The target is a peptidylprolyl isomerase: MKILAPLLAAAVSFSHLASATGLEIDYLTPAIECSRKTKKGDNIEVHYRGTLQETGKEFDSSYSRGNPLPFQLGAGRVIKGWDEGLVDMCIGEKRRLTIPPDMGYGERAVGPIPGNSVLVFETELMGIKGVKKDEL

The starting binder is a nanobody, numbered sequentially along its chain: EVQLVESGGGLVQPGGSLTLSCAASGFSVSYYSMAWYRQAPGKKRELVAGIFFGDPTQYDDSVKGRFTISRDNAKNSVYLQMNSLRAEDTAVYYCARLDGVKVGDDAFVWGQGTLVTVSS

No experimental data stand behind the structures or binding outcomes described here; all are computed predictions.

## Mutant 1: G50T

As a result of G50T, predicted affinity toward the target drops. Gly50, in the binder's CDR2, only grazes target Pro112, and with threonine there the complex cannot be modelled reliably. There may be little room for a side chain, and the starting binder remains the parent sequence.

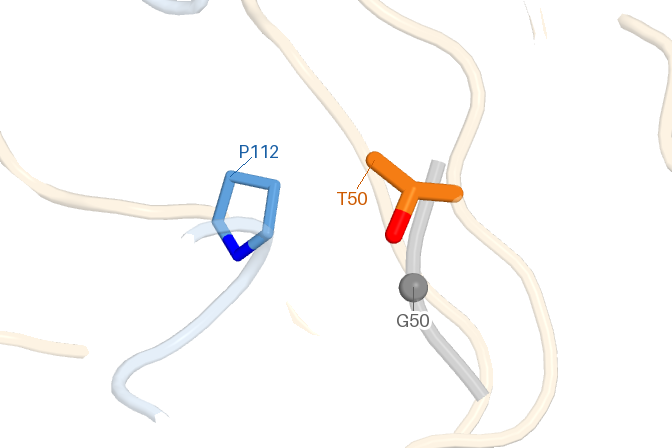
G50T beside target Pro112, with the old residue in gray, the new one in orange and the target in blue. Dashes in these pictures mark polar contacts in a single prediction; a bond that most other predictions lack is treated as absent in the text.

## Mutant 2: F52Y

With F52Y, the binder is predicted to hold the target far more firmly. In CDR2, Phe52 lies against target Leu52, Lys57, Pro112 and Ile113, whereas tyrosine keeps only Pro112. Binder Gly100 also loses its backbone hydrogen bond to target Asp60. These losses do not explain the gain, although a hydroxyl might suit a partly exposed ring. F52Y enters the parent sequence.

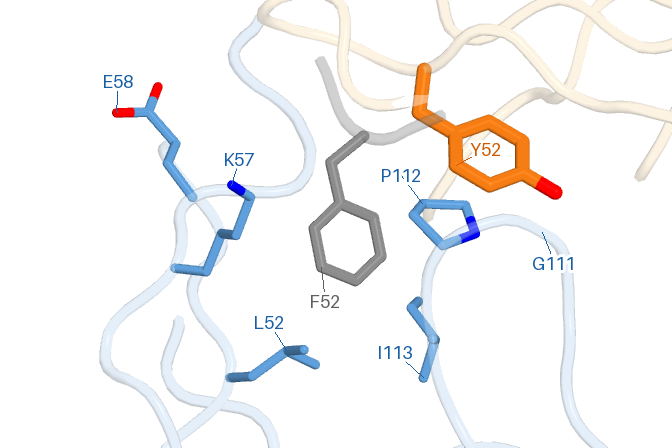
F52Y with target Leu52, Lys57, Pro112 and Ile113.

## Mutant 3: G100R

With G100R introduced, computed affinity falls. Arginine preserves this CDR3 position's backbone hydrogen bond to target Tyr105 and adds packing against Asp60 and Pro112, while binder Val101 reaches target Tyr48 and Leu69. No salt bridge forms with Asp60, so partly burying the charge may cost more than the packing returns.

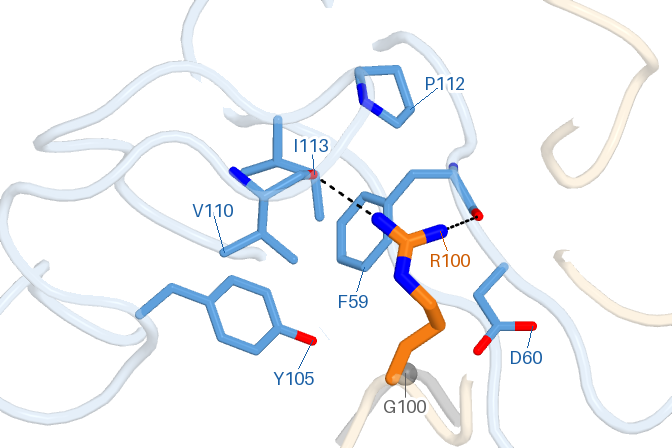
G100R among target Asp60, Tyr105 and Pro112.

## Mutant 4: V101F

The V101F mutant is expected to bind much more weakly. Val101 of CDR3 nestles among target Val78, Trp82 and Phe121, its backbone hydrogen-bonded to that of Ile79. Phenylalanine yields no dependable model of the complex, and its ring is plausibly too large for this hydrophobic pocket.

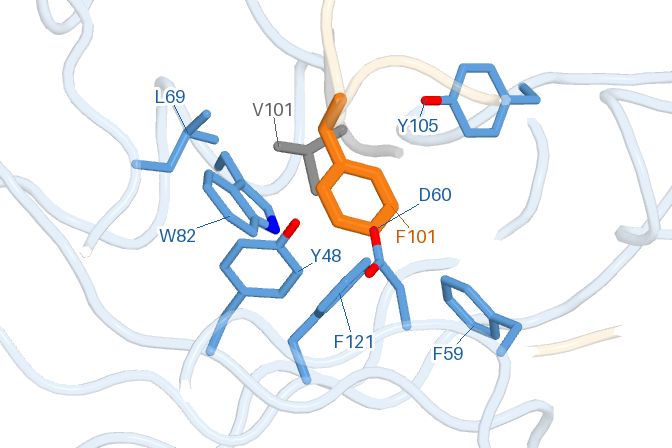
V101F with target Tyr48, Leu69, Trp82 and Phe121.

## Mutant 5: S33E

As a result of S33E, much predicted affinity is lost. Ser33 of CDR1 sits at the fringe of target Phe59 and Pro112, and the glutamate mutant cannot be placed with confidence. A longer, charged side chain probably fits poorly beside these nonpolar rings.

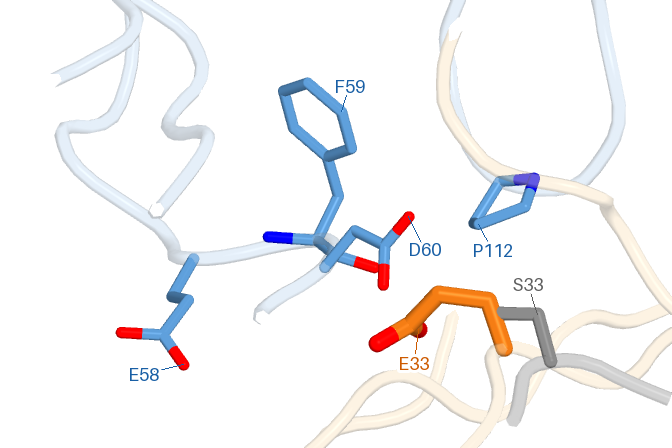
S33E near target Glu58, Phe59, Asp60 and Pro112.

## Mutant 6: S33L+D106Y

With S33L+D106Y, the modelled binder holds the target far less firmly. Leu33 rests on target Phe59 and Pro112, which serine only brushes. In CDR3, Tyr106 lies against target Arg77 but cannot reproduce the salt bridge made by Asp106. Losing that charge pair is a likely cost, though the effects of the edits cannot be separated.

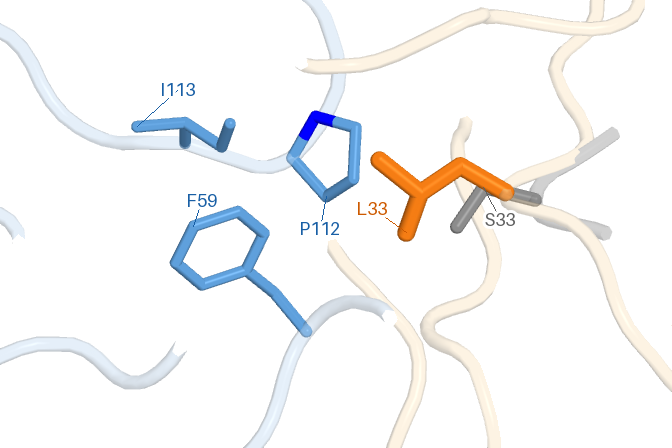
S33L with target Phe59, Pro112 and Ile113.

## Mutant 7: V101Y+K102T

With V101Y+K102T introduced, computed affinity falls sharply. In the parent sequence, Val101 occupies the hydrophobic pocket and Lys102 leans on target Leu69; the mutant has no trustworthy bound structure. The resemblance to V101F suggests that the ring is again too bulky, but K102T may contribute.

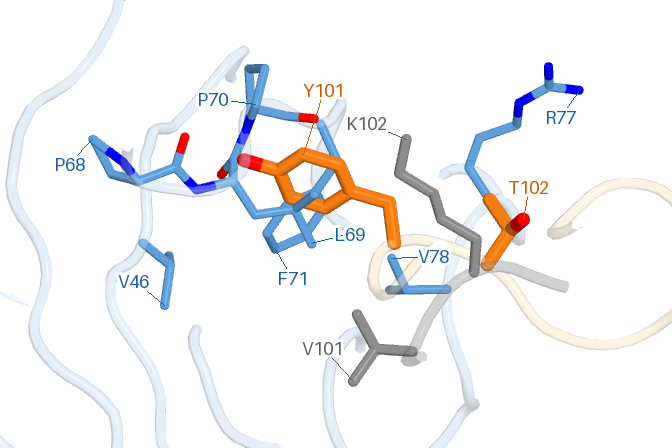
V101Y+K102T laid onto the earlier design's pose, near target Leu69, Phe71 and Val78.

## Mutant 8: Y52D

The Y52D mutant is predicted to bind less well. Aspartate keeps tyrosine's contact with target Pro112 and adds Phe59. A carboxylate is presumably a poorer partner for these nonpolar groups than an aromatic ring, which can lie flat against proline.

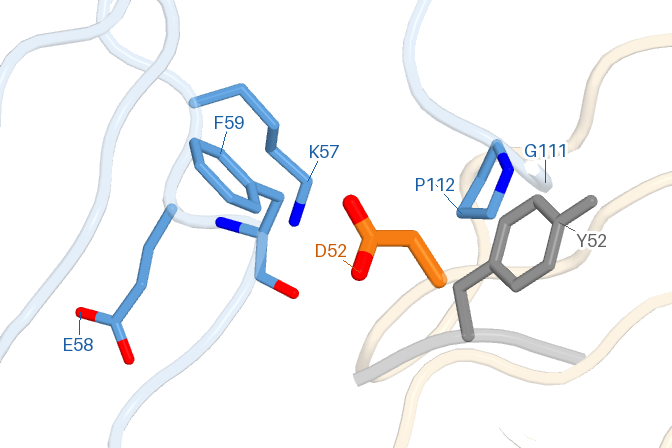
Y52D beside target Phe59, Gly111 and Pro112.

## Mutant 9: L98Y

L98Y results in a large loss of predicted affinity. Leu98 of CDR3 has no persistent partner, whereas tyrosine meets target Phe59, Asp60, Val110, Pro112 and Ile113 and hydrogen-bonds to Tyr105. Binder Tyr37 and Tyr52 gain contacts too. However, binder Tyr31 leaves target Ser64, and binder Asp106 loses its salt bridge to target Arg77. The larger residue may win local contacts by displacing the binder elsewhere.

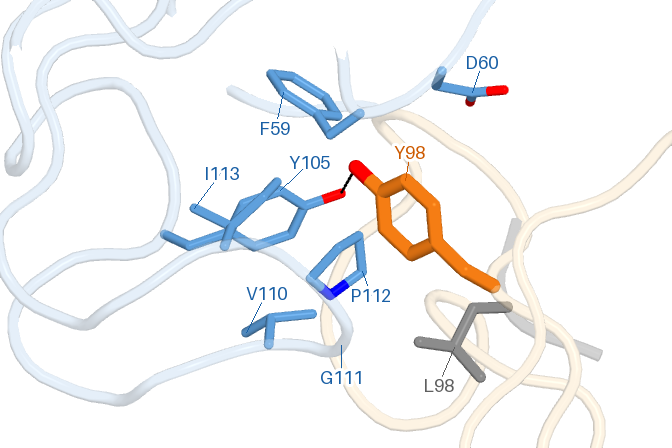
L98Y among target Phe59, Asp60, Tyr105 and Pro112.

## Mutant 10: Y31T

With Y31T, the binder is expected to hold the target more firmly. Threonine retains this CDR1 position's packing against Ser64 and Arg65, in a target helix, and a backbone hydrogen bond to Arg65 appears. The smaller side chain may let the main chain approach more closely. Y31T joins F52Y in the parent sequence.

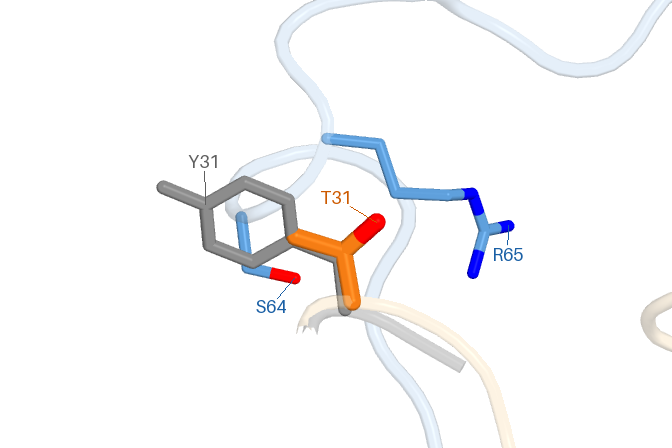
Y31T with target Ser64 and Arg65.

## Mutant 11: V103I

With V103I introduced, modelled affinity falls steeply. Val103 of CDR3 pairs its backbone with that of target Arg77 and lies along Arg77, Val78 and Ile79. Isoleucine preserves all of this and also reaches Gly76. The contacts leave the loss unexplained, though the extra carbon may crowd the target loop.

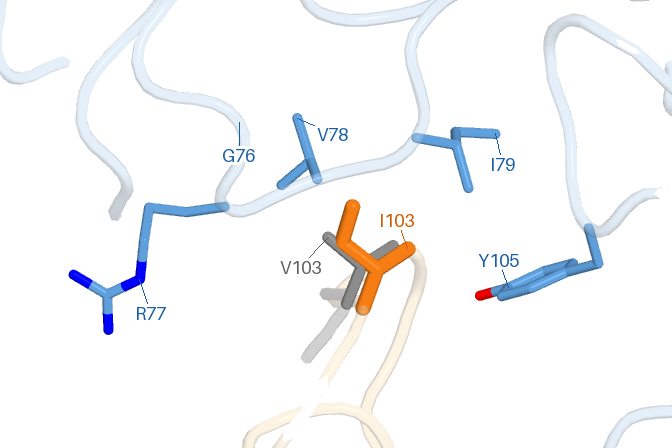
V103I along target Gly76, Arg77, Val78 and Ile79.

## Mutant 12: L98Y+V101L

The L98Y+V101L mutant is predicted to bind far worse. Tyr98 again hydrogen-bonds to target Tyr105, while Leu101 stays in the pocket but trades packing on target Val78 for Ile79. Binder Ser33 and Phe108 gain contacts, yet the salt bridge from binder Asp106 disappears again. Since L98Y alone is very damaging, this says little about leucine at 101.

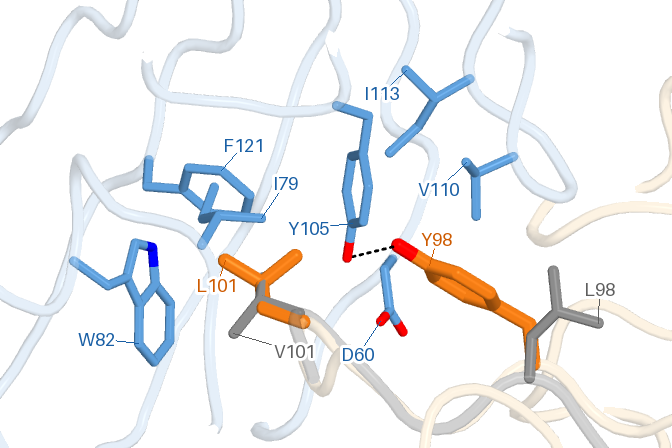
L98Y+V101L with target Ile79, Trp82, Tyr105 and Phe121.

## Mutant 13: V103D

As a result of V103D, computed affinity is greatly reduced. Aspartate keeps the backbone bond to target Arg77 and forms a salt bridge with Arg108, but no longer packs against Arg77. Binder Thr31 also leaves target Ser64. Stripping water from a carboxylate beside target Val78 and Ile79 probably outweighs the new charge pair.

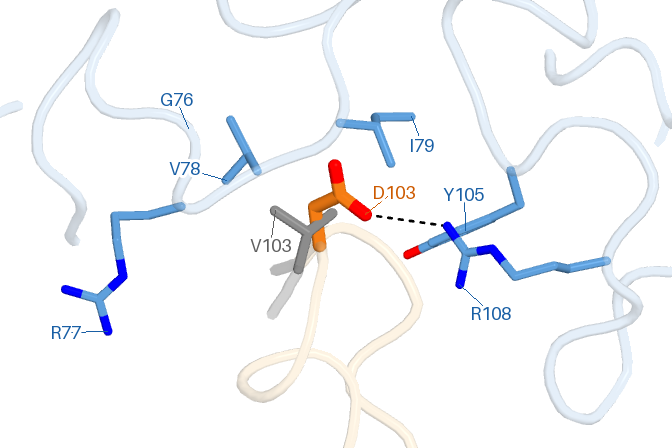
V103D with target Arg77, Val78, Ile79 and Arg108.

## Mutant 14: Y52W

With Y52W, the binder is predicted to hold the target about as firmly. Tryptophan covers target Gly111 and Pro112, as tyrosine now does. Binder Val101 and Lys102 gain backbone hydrogen bonds to target Tyr105, while Lys102 parts from target Leu69. Either aromatic ring bearing a polar group seems to serve, and the parent sequence keeps tyrosine.

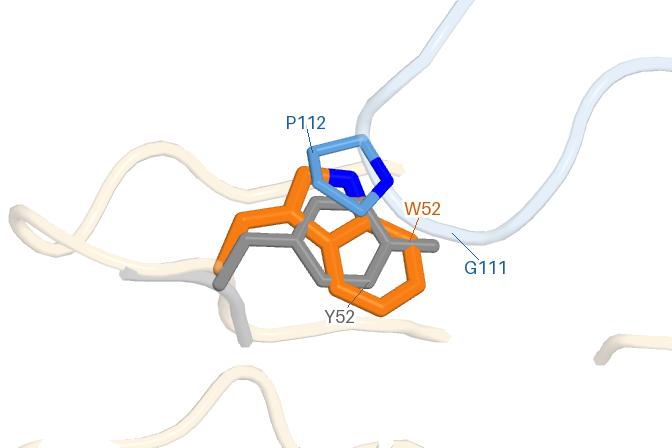
Y52W beside target Gly111 and Pro112.

## Mutant 15: Q58N+G100L

With Q58N+G100L introduced, predicted affinity rises. In CDR2, Asn58 merely skims target Gly111, as glutamine does. Leu100 gives up glycine's backbone bond to target Tyr105 but settles against Phe59, Asp60 and Ile113, and the backbones of binder Val101 and Lys102 bond to Tyr105 instead. Filling this largely nonpolar space without arginine's charge is a plausible benefit, although neither edit is tested alone. Both enter the parent sequence.

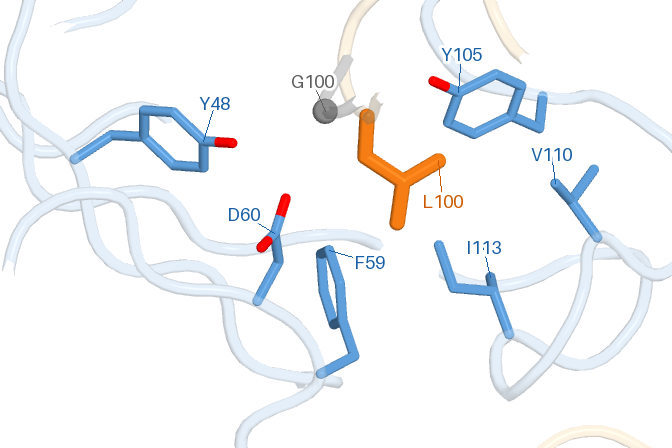
G100L among target Phe59, Asp60, Tyr105 and Ile113.

## Mutant 16: Y52I+L98F

The Y52I+L98F mutant is expected to bind more weakly. Ile52 keeps target Pro112 and adds Phe59. Phe98 presses on target Val110, Gly111 and Pro112, where leucine only grazes Gly111. As with Tyr98, the salt bridge from binder Asp106 is lost. That loss, the missing ring at 52, or both could be responsible.

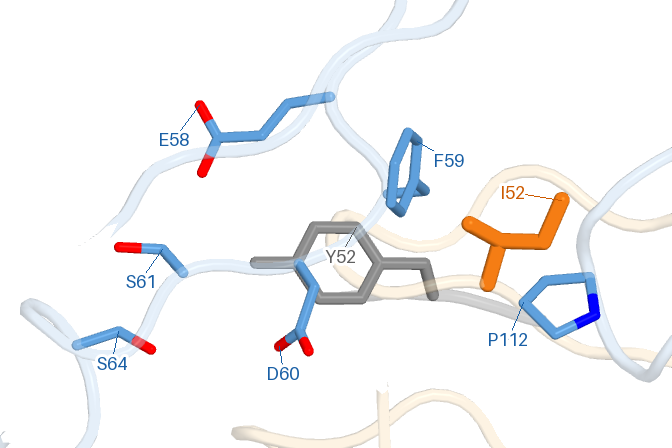
Y52I near target Phe59 and Pro112.

## Mutant 17: V101I

With V101I, predicted affinity is neither appreciably gained nor lost. Isoleucine keeps valine's backbone bonds and its packing against target Val78, Trp82 and Phe121, exchanging packing on Ile79 for Tyr48 and Leu69. The pocket apparently tolerates a slightly larger β-branched residue without rewarding it, and valine stays.

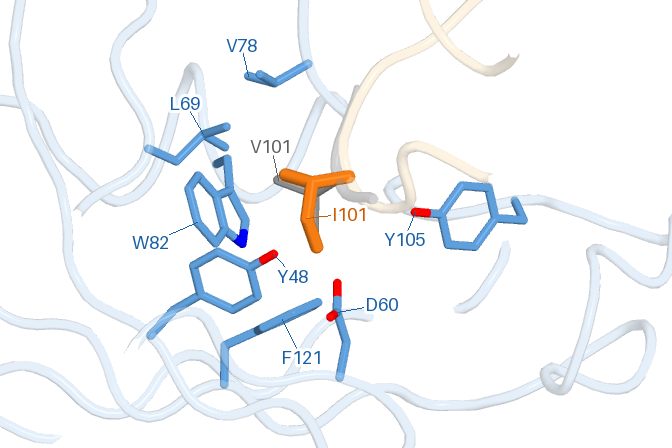
V101I among target Tyr48, Leu69, Val78, Trp82 and Phe121.

## Mutant 18: K102Q+V103T

With K102Q+V103T, the modelled binder holds the target about as firmly. Gln102 touches target Leu69 and lacks lysine's backbone bond to Tyr105. Thr103 retains the backbone bond to target Arg77 and packing on Val78 and Ile79, and adds a hydrogen bond to the Gly76 backbone. Threonine's valine-like shape may explain why it is tolerated. Neither edit is carried forward.

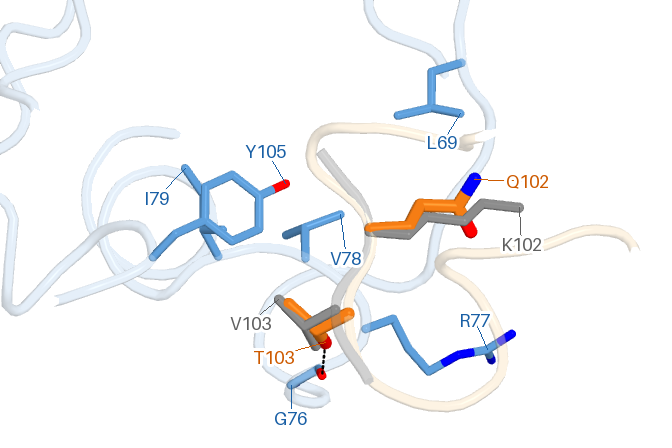
K102Q+V103T with target Leu69, Gly76, Arg77 and Tyr105.

## What the target wants from a binder

The best design carries Y31T+F52Y+Q58N+G100L. Its interface is modelled with confidence, and it is predicted to bind far better than the starting nanobody.

Its sequence is: EVQLVESGGGLVQPGGSLTLSCAASGFSVSTYSMAWYRQAPGKKRELVAGIYFGDPTNYDDSVKGRFTISRDNAKNSVYLQMNSLRAEDTAVYYCARLDLVKVGDDAFVWGQGTLVTVSS

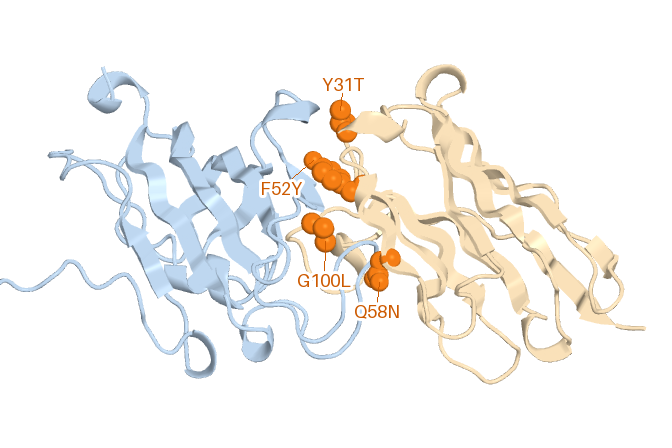
The final complex, with the target in pale blue, the binder in pale orange and side chains that differ from the start as orange spheres.

The predictions favor an interface centered on CDR3, with the backbones of binder residues 101 and 103 bonded to target Ile79 and Arg77. Position 101 suits valine or isoleucine, in the pocket lined by target Val78, Trp82 and Phe121. Position 103 suits valine, or threonine at least alongside Gln102. Leucine at 100, tested only with Asn58, is favored against target Phe59 and Ile113. Binder Asp106 is worth keeping, since every mutant modelled as losing its salt bridge to target Arg77 fares worse.

Outside CDR3, the predictions favor tyrosine or tryptophan at 52 against target Pro112, threonine at 31 beside target Ser64 and Arg65, and the small original residues at 33 and 50.

They disfavor aromatic rings at binder positions 98 and 101, isoleucine at 103, and the charged residues tried at 33, 52, 100 and 103. Added contacts alone are a poor guide: size and polarity that match each site appear to matter more.